The target, a helix-turn-helix domain-containing protein: MGLDQIIKESIREVVREEIQAALAQFQQQSQPNKVMRVKEAAEYLNIAVCRMYELASHPQFPVIREGRKLLFLQKDLEAWLETQKEVI

The starting binder, a nanobody numbered sequentially along its chain: QVQLVETGGGLVQAGGSLRLSCAASGRRIKYYNVAWFRQAPGTEREFVALIKYDGTTDYADSVKGRFVISRDNDKNMAYLQMNSLKSEDTAIYYCGAGNLALTSRMRQLKDYAYWGQGTQVTVSS

Modelled complex:
Amino acid sequence: MGLDQIIKESIREVVREEIQAALAQFQQQSQPNKVMRVKEAAEYLNIAVCRMYELASHPQFPVIREGRKLLFLQKDLEAWLETQKEVI
Amino acid sequence: QVQLVETGGGLVQAGGSLRLSCAASGRRIKYYNVAWFRQAPGTEREFVALIKYDGTTDYADSVKGRFVISRDNDKNMAYLQMNSLKSEDTAIYYCGAGNLALTSRMRQLKDYAYWGQGTQVTVSS
Repeated sequence: MGLDQIIKESIREVVREEIQAALAQFQQQSQPNKVMRVKEAAEYLNIAVCRMYELASHPQFPVIREGRKLLFLQKDLEAWLETQKEVI
Repeated sequence: QVQLVETGGGLVQAGGSLRLSCAASGRRIKYYNVAWFRQAPGTEREFVALIKYDGTTDYADSVKGRFVISRDNDKNMAYLQMNSLKSEDTAIYYCGAGNLALTSRMRQLKDYAYWGQGTQVTVSS
């Protein structure tokens, strides 16, 4: 319980803070333009993967088709969700 | 389902201006991609201008520099300002709305699911 342990604890706390800051910055940078595959998109919308395929087959659903891959832009999904909210 | 109603059409002299309005109801227009198409007698409905939900705009070559598309999300409205009108601009103008991805070009009729009934624009010489 000497000075040596106090110094070690202080250094670990600074390193934790730096790691948390780096993680927050990374998440912030990746969110606005994130591209998702079907499984990620289904998790983002909190629906089953089979429901995601059904949505993507709809002619007006915002999907990006790269050959056989289905890709979804996060901001397109967010805009689409807002269009599903009824306004009087 | 969004409902769309166009207004502002009419008769105007060549070189004049008109402003078309597209009133949306039932949903917020803010989150839709919106376009104007037009159809002259005996022709297919053709693309005029679009504004995507992120504010990106695009125009047919025939109207670029003369027409300006815009929106007012607070009033739930989209607009087409038409300047330097020519007789070739005579048509029924339709407002359309859709949800396609931002990477889509969105210049085709099938890119829009919701349509108004149109407003007539007639340009006399």

The site combined a helical face of the target, from Lys75 to Glu86, with a loop carrying Gln60 and Pro62. The binder's CDR1 and CDR2 lay against the helical face, while CDR3 spanned helix and loop. All structures and binding effects here were computed, not measured, and may be mistaken.

## Mutant 1: T57I/N99V

Binder Thr57 made no steady contact, while Asn99 rested on target Trp80 and made a backbone hydrogen bond to Gln60. The predicted effect of T57I/N99V was much weaker binding. No reliable pose emerged to show which substitution was responsible.

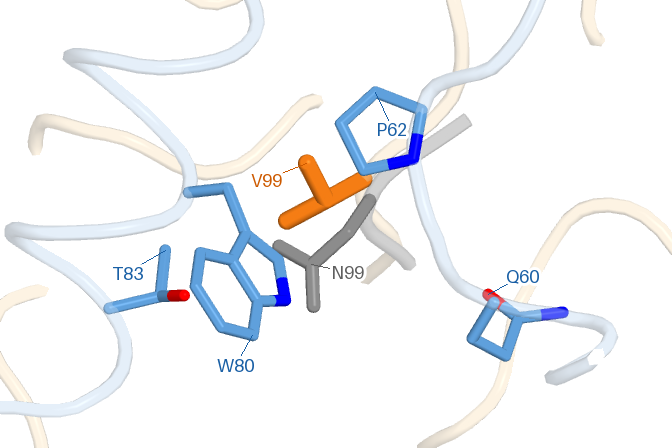
N99V beside target Gln60, Pro62, Trp80 and Thr83, with the old side chain gray, the new orange and target residues blue. The close-ups each come from a single predicted structure, whose polar contacts are dashed; the description keeps to bonds found in a majority of the models.

## Mutant 2: Y32K/N99G

Binder Tyr32 lay against target Thr83, and Asn99 against Trp80. With Y32K/N99G applied, binding was expected to weaken sharply. The complex could not be placed confidently, perhaps because losing a ring and a whole side chain left the helix poorly covered.

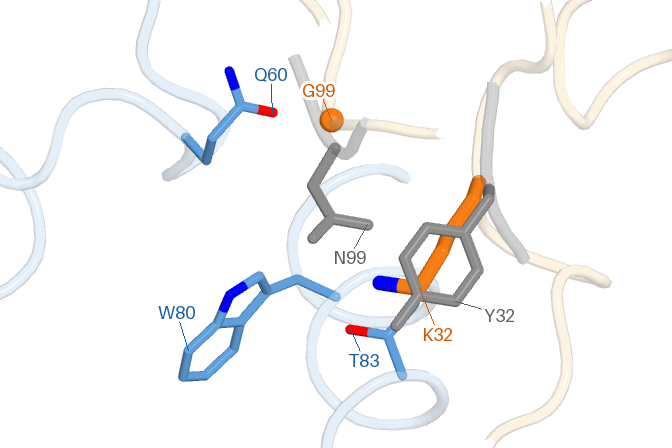
Y32K/N99G laid onto the earlier pose, with target Gln60, Trp80 and Thr83.

## Mutant 3: A101P/A113L

Binder Ala101 and Ala113 touched target Pro62 and Gln60, respectively. Modeling suggested that A101P/A113L cost much of the affinity. The pose was uncertain; there may have been little room for larger residues against this loop.

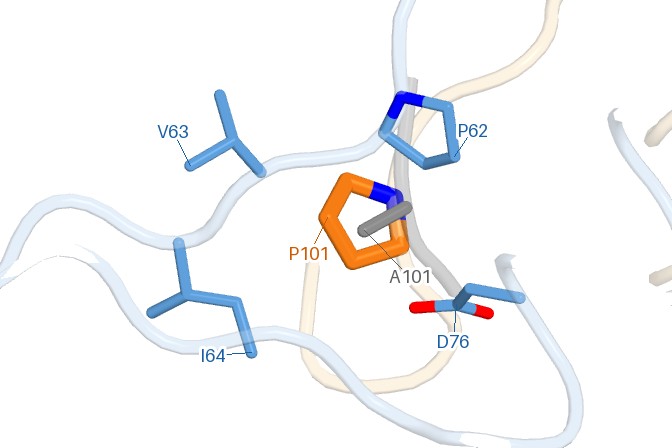
A101P with target Pro62, Val63, Ile64 and Asp76.

## Mutant 4: G26T/S104A

Binder Gly26 shared a main-chain hydrogen bond with target Val87, and Ser104 had no steady partner. G26T/S104A was predicted to come out ahead of the start, and was carried forward as the best design so far.

Thr26 now hydrogen-bonded to target Glu86. Binder Arg27 let go of target Thr83, Lys85 and Glu86, while Arg28 gained a salt bridge to Glu82 and lay against Lys85 despite their like charges. This rearrangement of CDR1 plausibly helped, though a contribution from Ala104, still out of contact, could not be excluded.

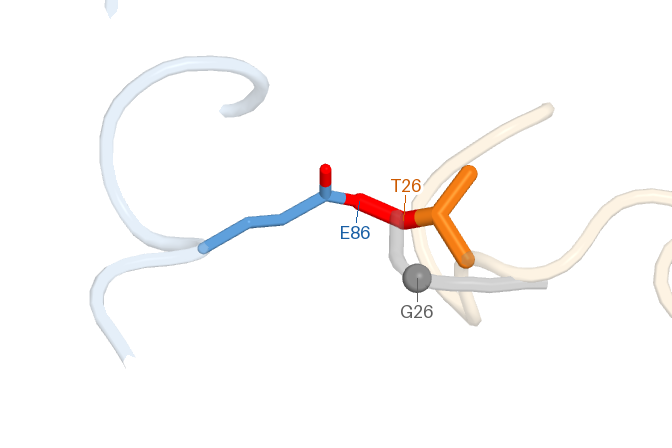
G26T beside target Glu86, with the old binder laid onto the new pose.

## Mutant 5: R28T/A101P

Binder Arg28 paired with target Glu82 and touched Lys85 and Glu86; Ala101 met Pro62. The predicted result of R28T/A101P was weaker binding. Thr28 touched only target Thr83, while Pro101 kept Pro62 and added Ile64. Losing arginine's reach and charge may have outweighed the added packing.

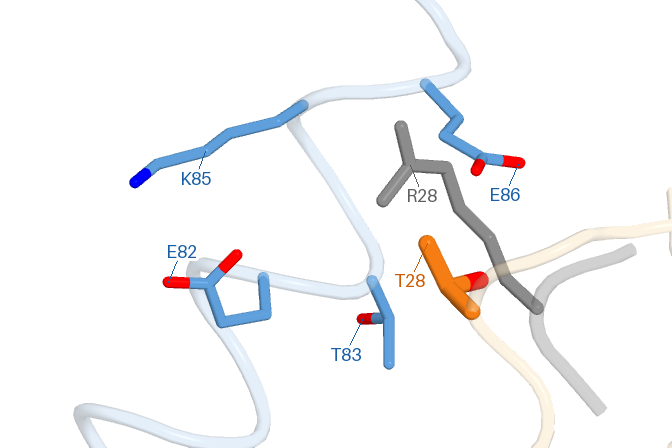
R28T with target Glu82, Thr83, Lys85 and Glu86.

## Mutant 6: R28N/Y32Q

R28N/Y32Q replaced the binder arginine paired with target Glu82 and the tyrosine covering Thr83. Its hold on the target was expected to weaken greatly. No dependable pose remained, and the two amides probably could not stand in for a charge and an aromatic face.

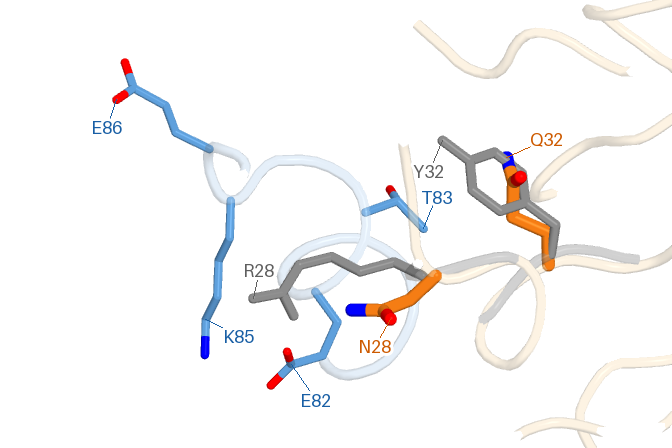
R28N/Y32Q with target Glu82, Thr83, Lys85 and Glu86.

## Mutant 7: A101W/D111Y

Binder Ala101 sat on target Pro62, and Asp111 made a backbone hydrogen bond to Gln60. Modeling suggested a large loss of affinity upon A101W/D111Y. With the binding mode unresolved, crowding of the target loop by two aromatics was only a guess.

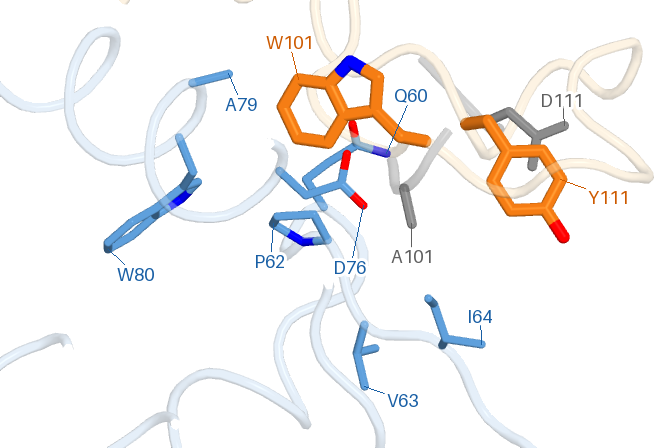
A101W/D111Y laid onto the earlier pose, near target Gln60, Pro62, Asp76 and Trp80.

## Mutant 8: V34I/A113Q

Binder Val34 had no lasting target contact, whereas Ala113 touched target Gln60. If tested, V34I/A113Q would be expected to fall far behind the best design so far. It gave no convincing pose. Glutamine may have crowded Gln60, or isoleucine disturbed the packing beneath CDR1.

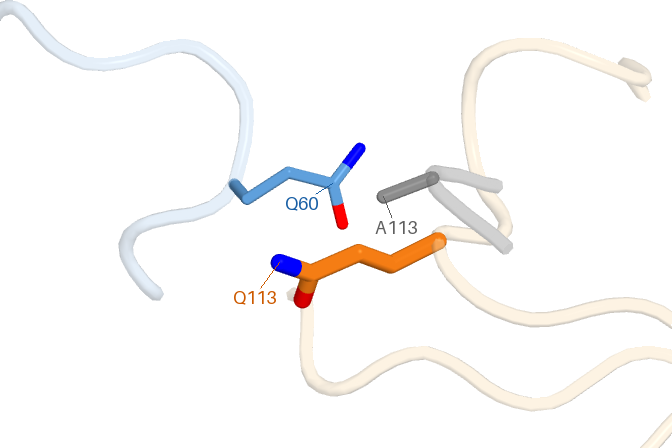
A113Q beside target Gln60.

## Mutant 9: Y31R/N99H

Binder Tyr31 covered target Ala79 and Glu82, and Asn99 linked Gln60 with Trp80. The predicted effect of Y31R/N99H was far weaker binding. The interface was poorly defined; possibly neither polar replacement suited the nonpolar surface of Ala79 and Trp80.

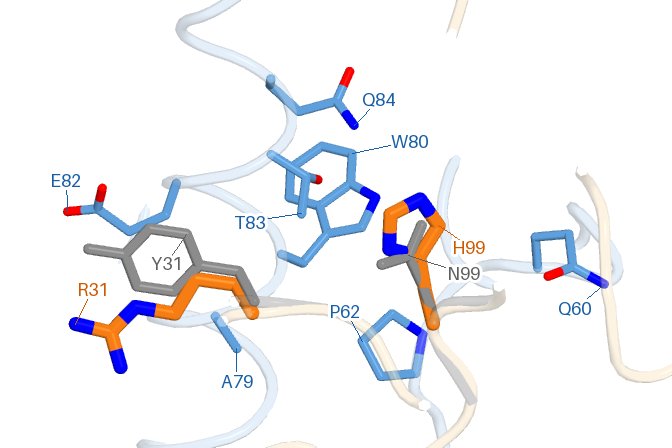
Y31R/N99H near target Gln60, Ala79, Trp80 and Glu82.

## Mutant 10: A101K/A113Q

A101K/A113Q lengthened the two binder alanines facing target Pro62 and Gln60. Binding was expected to weaken severely. No trustworthy pose was found, again consistent with limited space along the target loop.

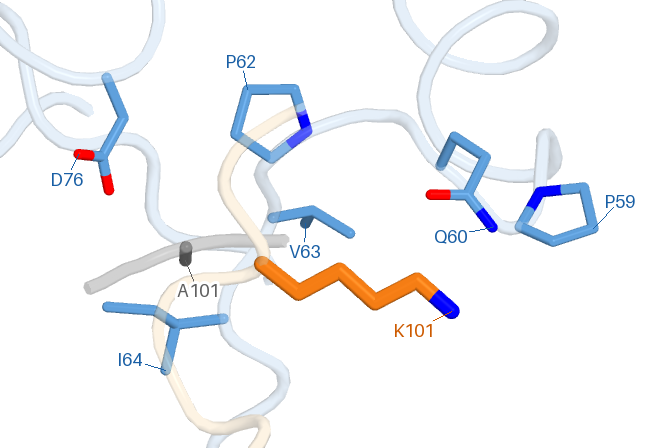
A101K near target Gln60, Pro62, Ile64 and Asp76.

## Mutant 11: N99V/A113Q

Binder Asn99 and Ala113 both met target Gln60, with Asn99 also touching Trp80. In the modeling, N99V/A113Q lost a great deal of affinity. The placement was uncertain, and since neither substitution had been tried alone, the loss could not be assigned.

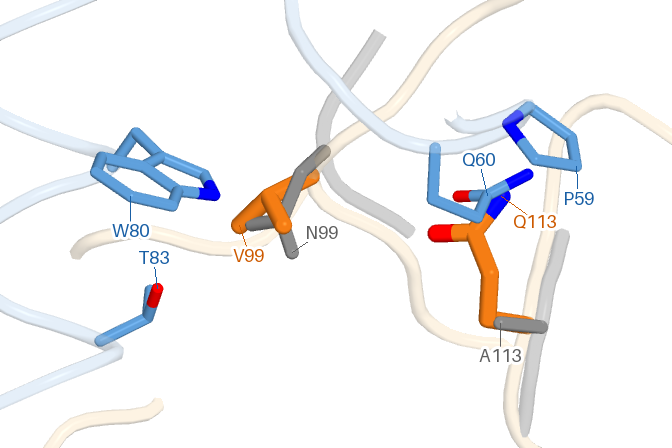
N99V/A113Q laid onto the earlier pose, with target Pro59, Gln60, Trp80 and Thr83.

## Mutant 12: N99I/L100G

Binder Asn99 bridged target Gln60 and Trp80, and Leu100 leaned on Gln60. N99I/L100G was predicted to outperform the best design so far, and both substitutions were kept.

Ile99 retained the backbone bond and nestled among target Gln60, Pro62, Trp80 and Thr83. Gly100 only grazed Pro62 and Asp76; binder Lys110 lost its bond to Gln60, and Tyr53 its packing against Asp76. Isoleucine probably filled the space between loop and helix. Yet the similar valine had appeared in two much poorer mutants, so the extra carbon, the neighboring glycine or valine's partner substitutions may have made the difference.

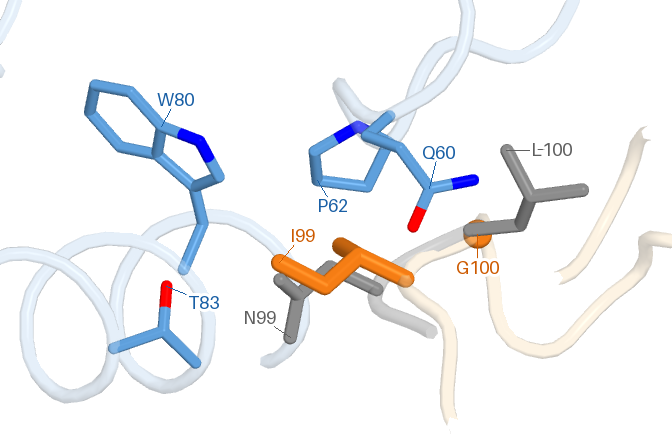
N99I/L100G with target Gln60, Pro62, Trp80 and Thr83, the old binder laid onto the new pose.

## Mutant 13: T26F/Y53W

Binder Thr26 had no steady contact at this stage. Tyr53 touched target Ala79 and hydrogen-bonded to the Asp76 side chain and the backbone of Lys75 and Asp76. The expected consequence of T26F/Y53W was much weaker binding. No clear pose emerged, but tryptophan lacks the hydroxyl that presumably organized those bonds.

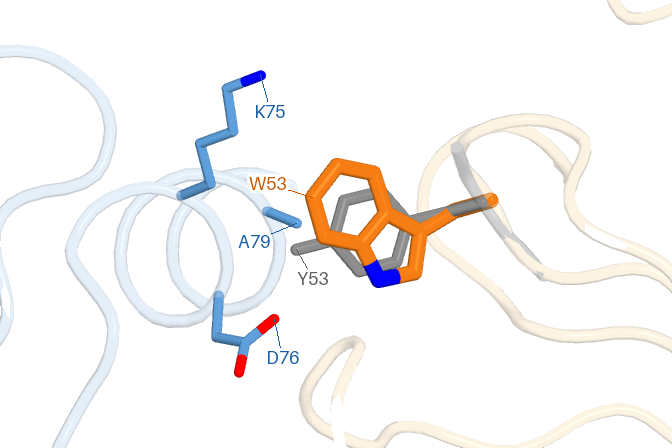
Y53W laid onto the earlier pose, with target Lys75, Asp76 and Ala79.

## Mutant 14: Y31W/Y53H

Binder Tyr31 lay over target Ala79 and Glu82, while Tyr53 bonded to Lys75 and Asp76. With Y31W/Y53H applied, binding was expected to weaken greatly.

Trp31 kept the same partners, and binder Leu102 gained packing against target Asp76. His53 touched Lys75 and Ala79 and still bonded to Asp76, but the bonds to the target backbone were gone. Histidine was probably too short to reach it, although Trp31 may also have carried a cost.

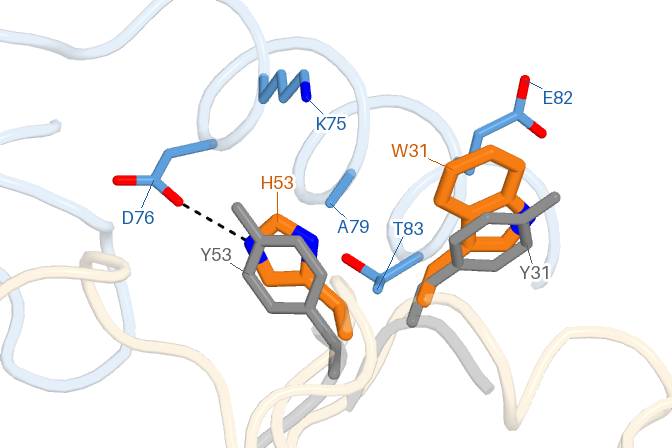
Y31W/Y53H with target Lys75, Asp76, Ala79, Glu82 and Thr83.

## Mutant 15: R28K/Y31R

Binder Arg28 held target Glu82 by both side chain and backbone and lay against Lys85; Tyr31 covered Ala79 and Glu82. Modeling pointed to a steep drop in affinity upon R28K/Y31R. The pose was unreliable. Positive charge alone apparently could not replace the original guanidinium and ring.

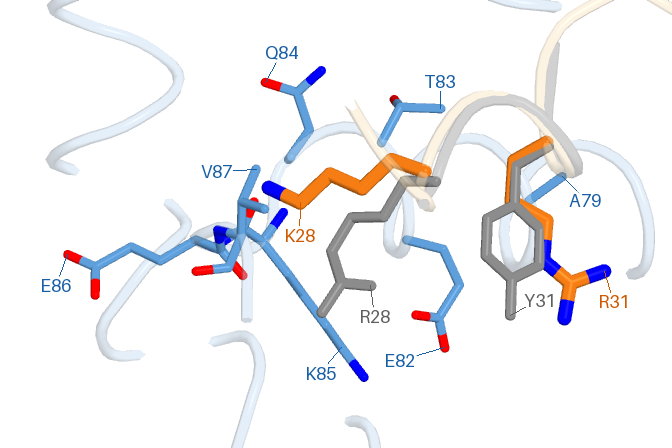
R28K/Y31R laid onto the earlier pose, near target Ala79, Glu82 and Lys85.

## Mutant 16: R105A/L109P

Neither Arg105 nor Leu109, in the binder's CDR3, touched the target consistently. R105A/L109P was predicted to come out ahead of the best design so far, and was carried forward. The new residues made no steady contact either, so contacts did not explain the gain. Proline may have stiffened CDR3 in a useful shape.

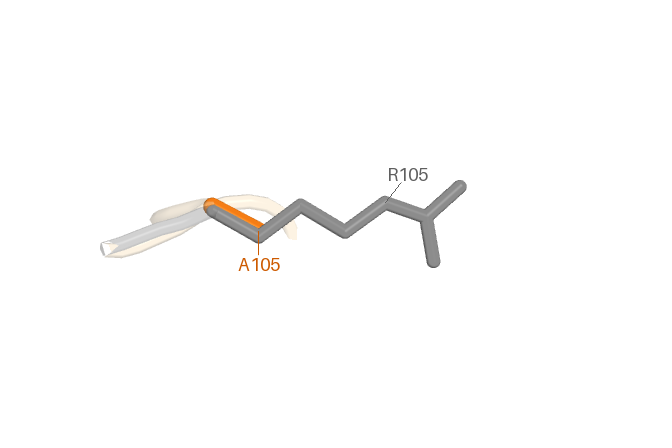
R105A, with no target residue close enough to draw.

## Mutant 17: R28Y/Y31G

Binder Arg28 bonded to the backbone of target Glu82 and touched Lys85 and Glu86; Tyr31 still covered Ala79 and Glu82. The predicted effect of R28Y/Y31G was much weaker binding.

Tyr28 kept the packing without the hydrogen bond, and Gly31 merely brushed the helix. Binder Tyr53 gained packing against target Asp76 but lost its bond to Lys75, and Leu102 left target Leu73, suggesting that the loosening had spread beyond CDR1.

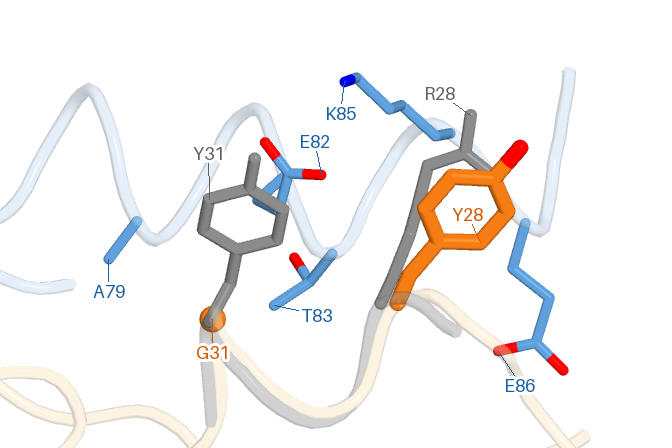
R28Y/Y31G near target Ala79, Glu82, Lys85 and Glu86, the old binder laid onto the new pose.

## The resulting design

The best design overall was mutant 16, carrying G26T/N99I/L100G/S104A/R105A/L109P. It had a confidently modeled interface and was predicted to bind far better than the start.

Its sequence: QVQLVETGGGLVQAGGSLRLSCAASTRRIKYYNVAWFRQAPGTEREFVALIKYDGTTDYADSVKGRFVISRDNDKNMAYLQMNSLKSEDTAIYYCGAGIGALTAAMRQPKDYAYWGQGTQVTVSS

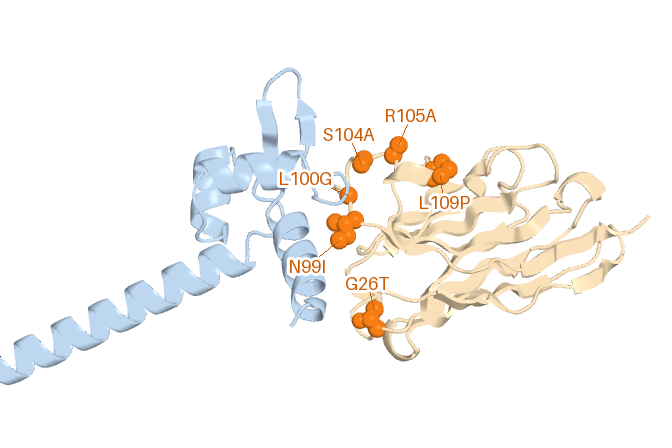
The final complex, with the target pale blue, the binder pale orange and side chains differing from the start as orange spheres.

## What this target wants

Along the helical face, the predictions favored binder Tyr53 bonding to target Lys75 and Asp76, with Leu102 alongside, and the rings of Tyr31 and Tyr32 covering Ala79, Glu82 and Thr83. Farther along, they favored arginine at binder position 28 to reach target Glu82, and a small hydroxyl side chain at 26 near Glu86.

At the target loop, they favored binder Ile99, paired with Gly100, between Pro62 and Trp80, with backbone bonds from positions 99 and 111 to Gln60 and small alanines at 101 and 113. Binder Ala105 and Pro109 were favored together without steady contact.

Substitutions always came in pairs, so each single-position preference remained an inference. With that caveat, the predictions argued against enlarging the binder's alanines at 101 and 113, replacing Arg28, or exchanging its interface tyrosines, even for other aromatics.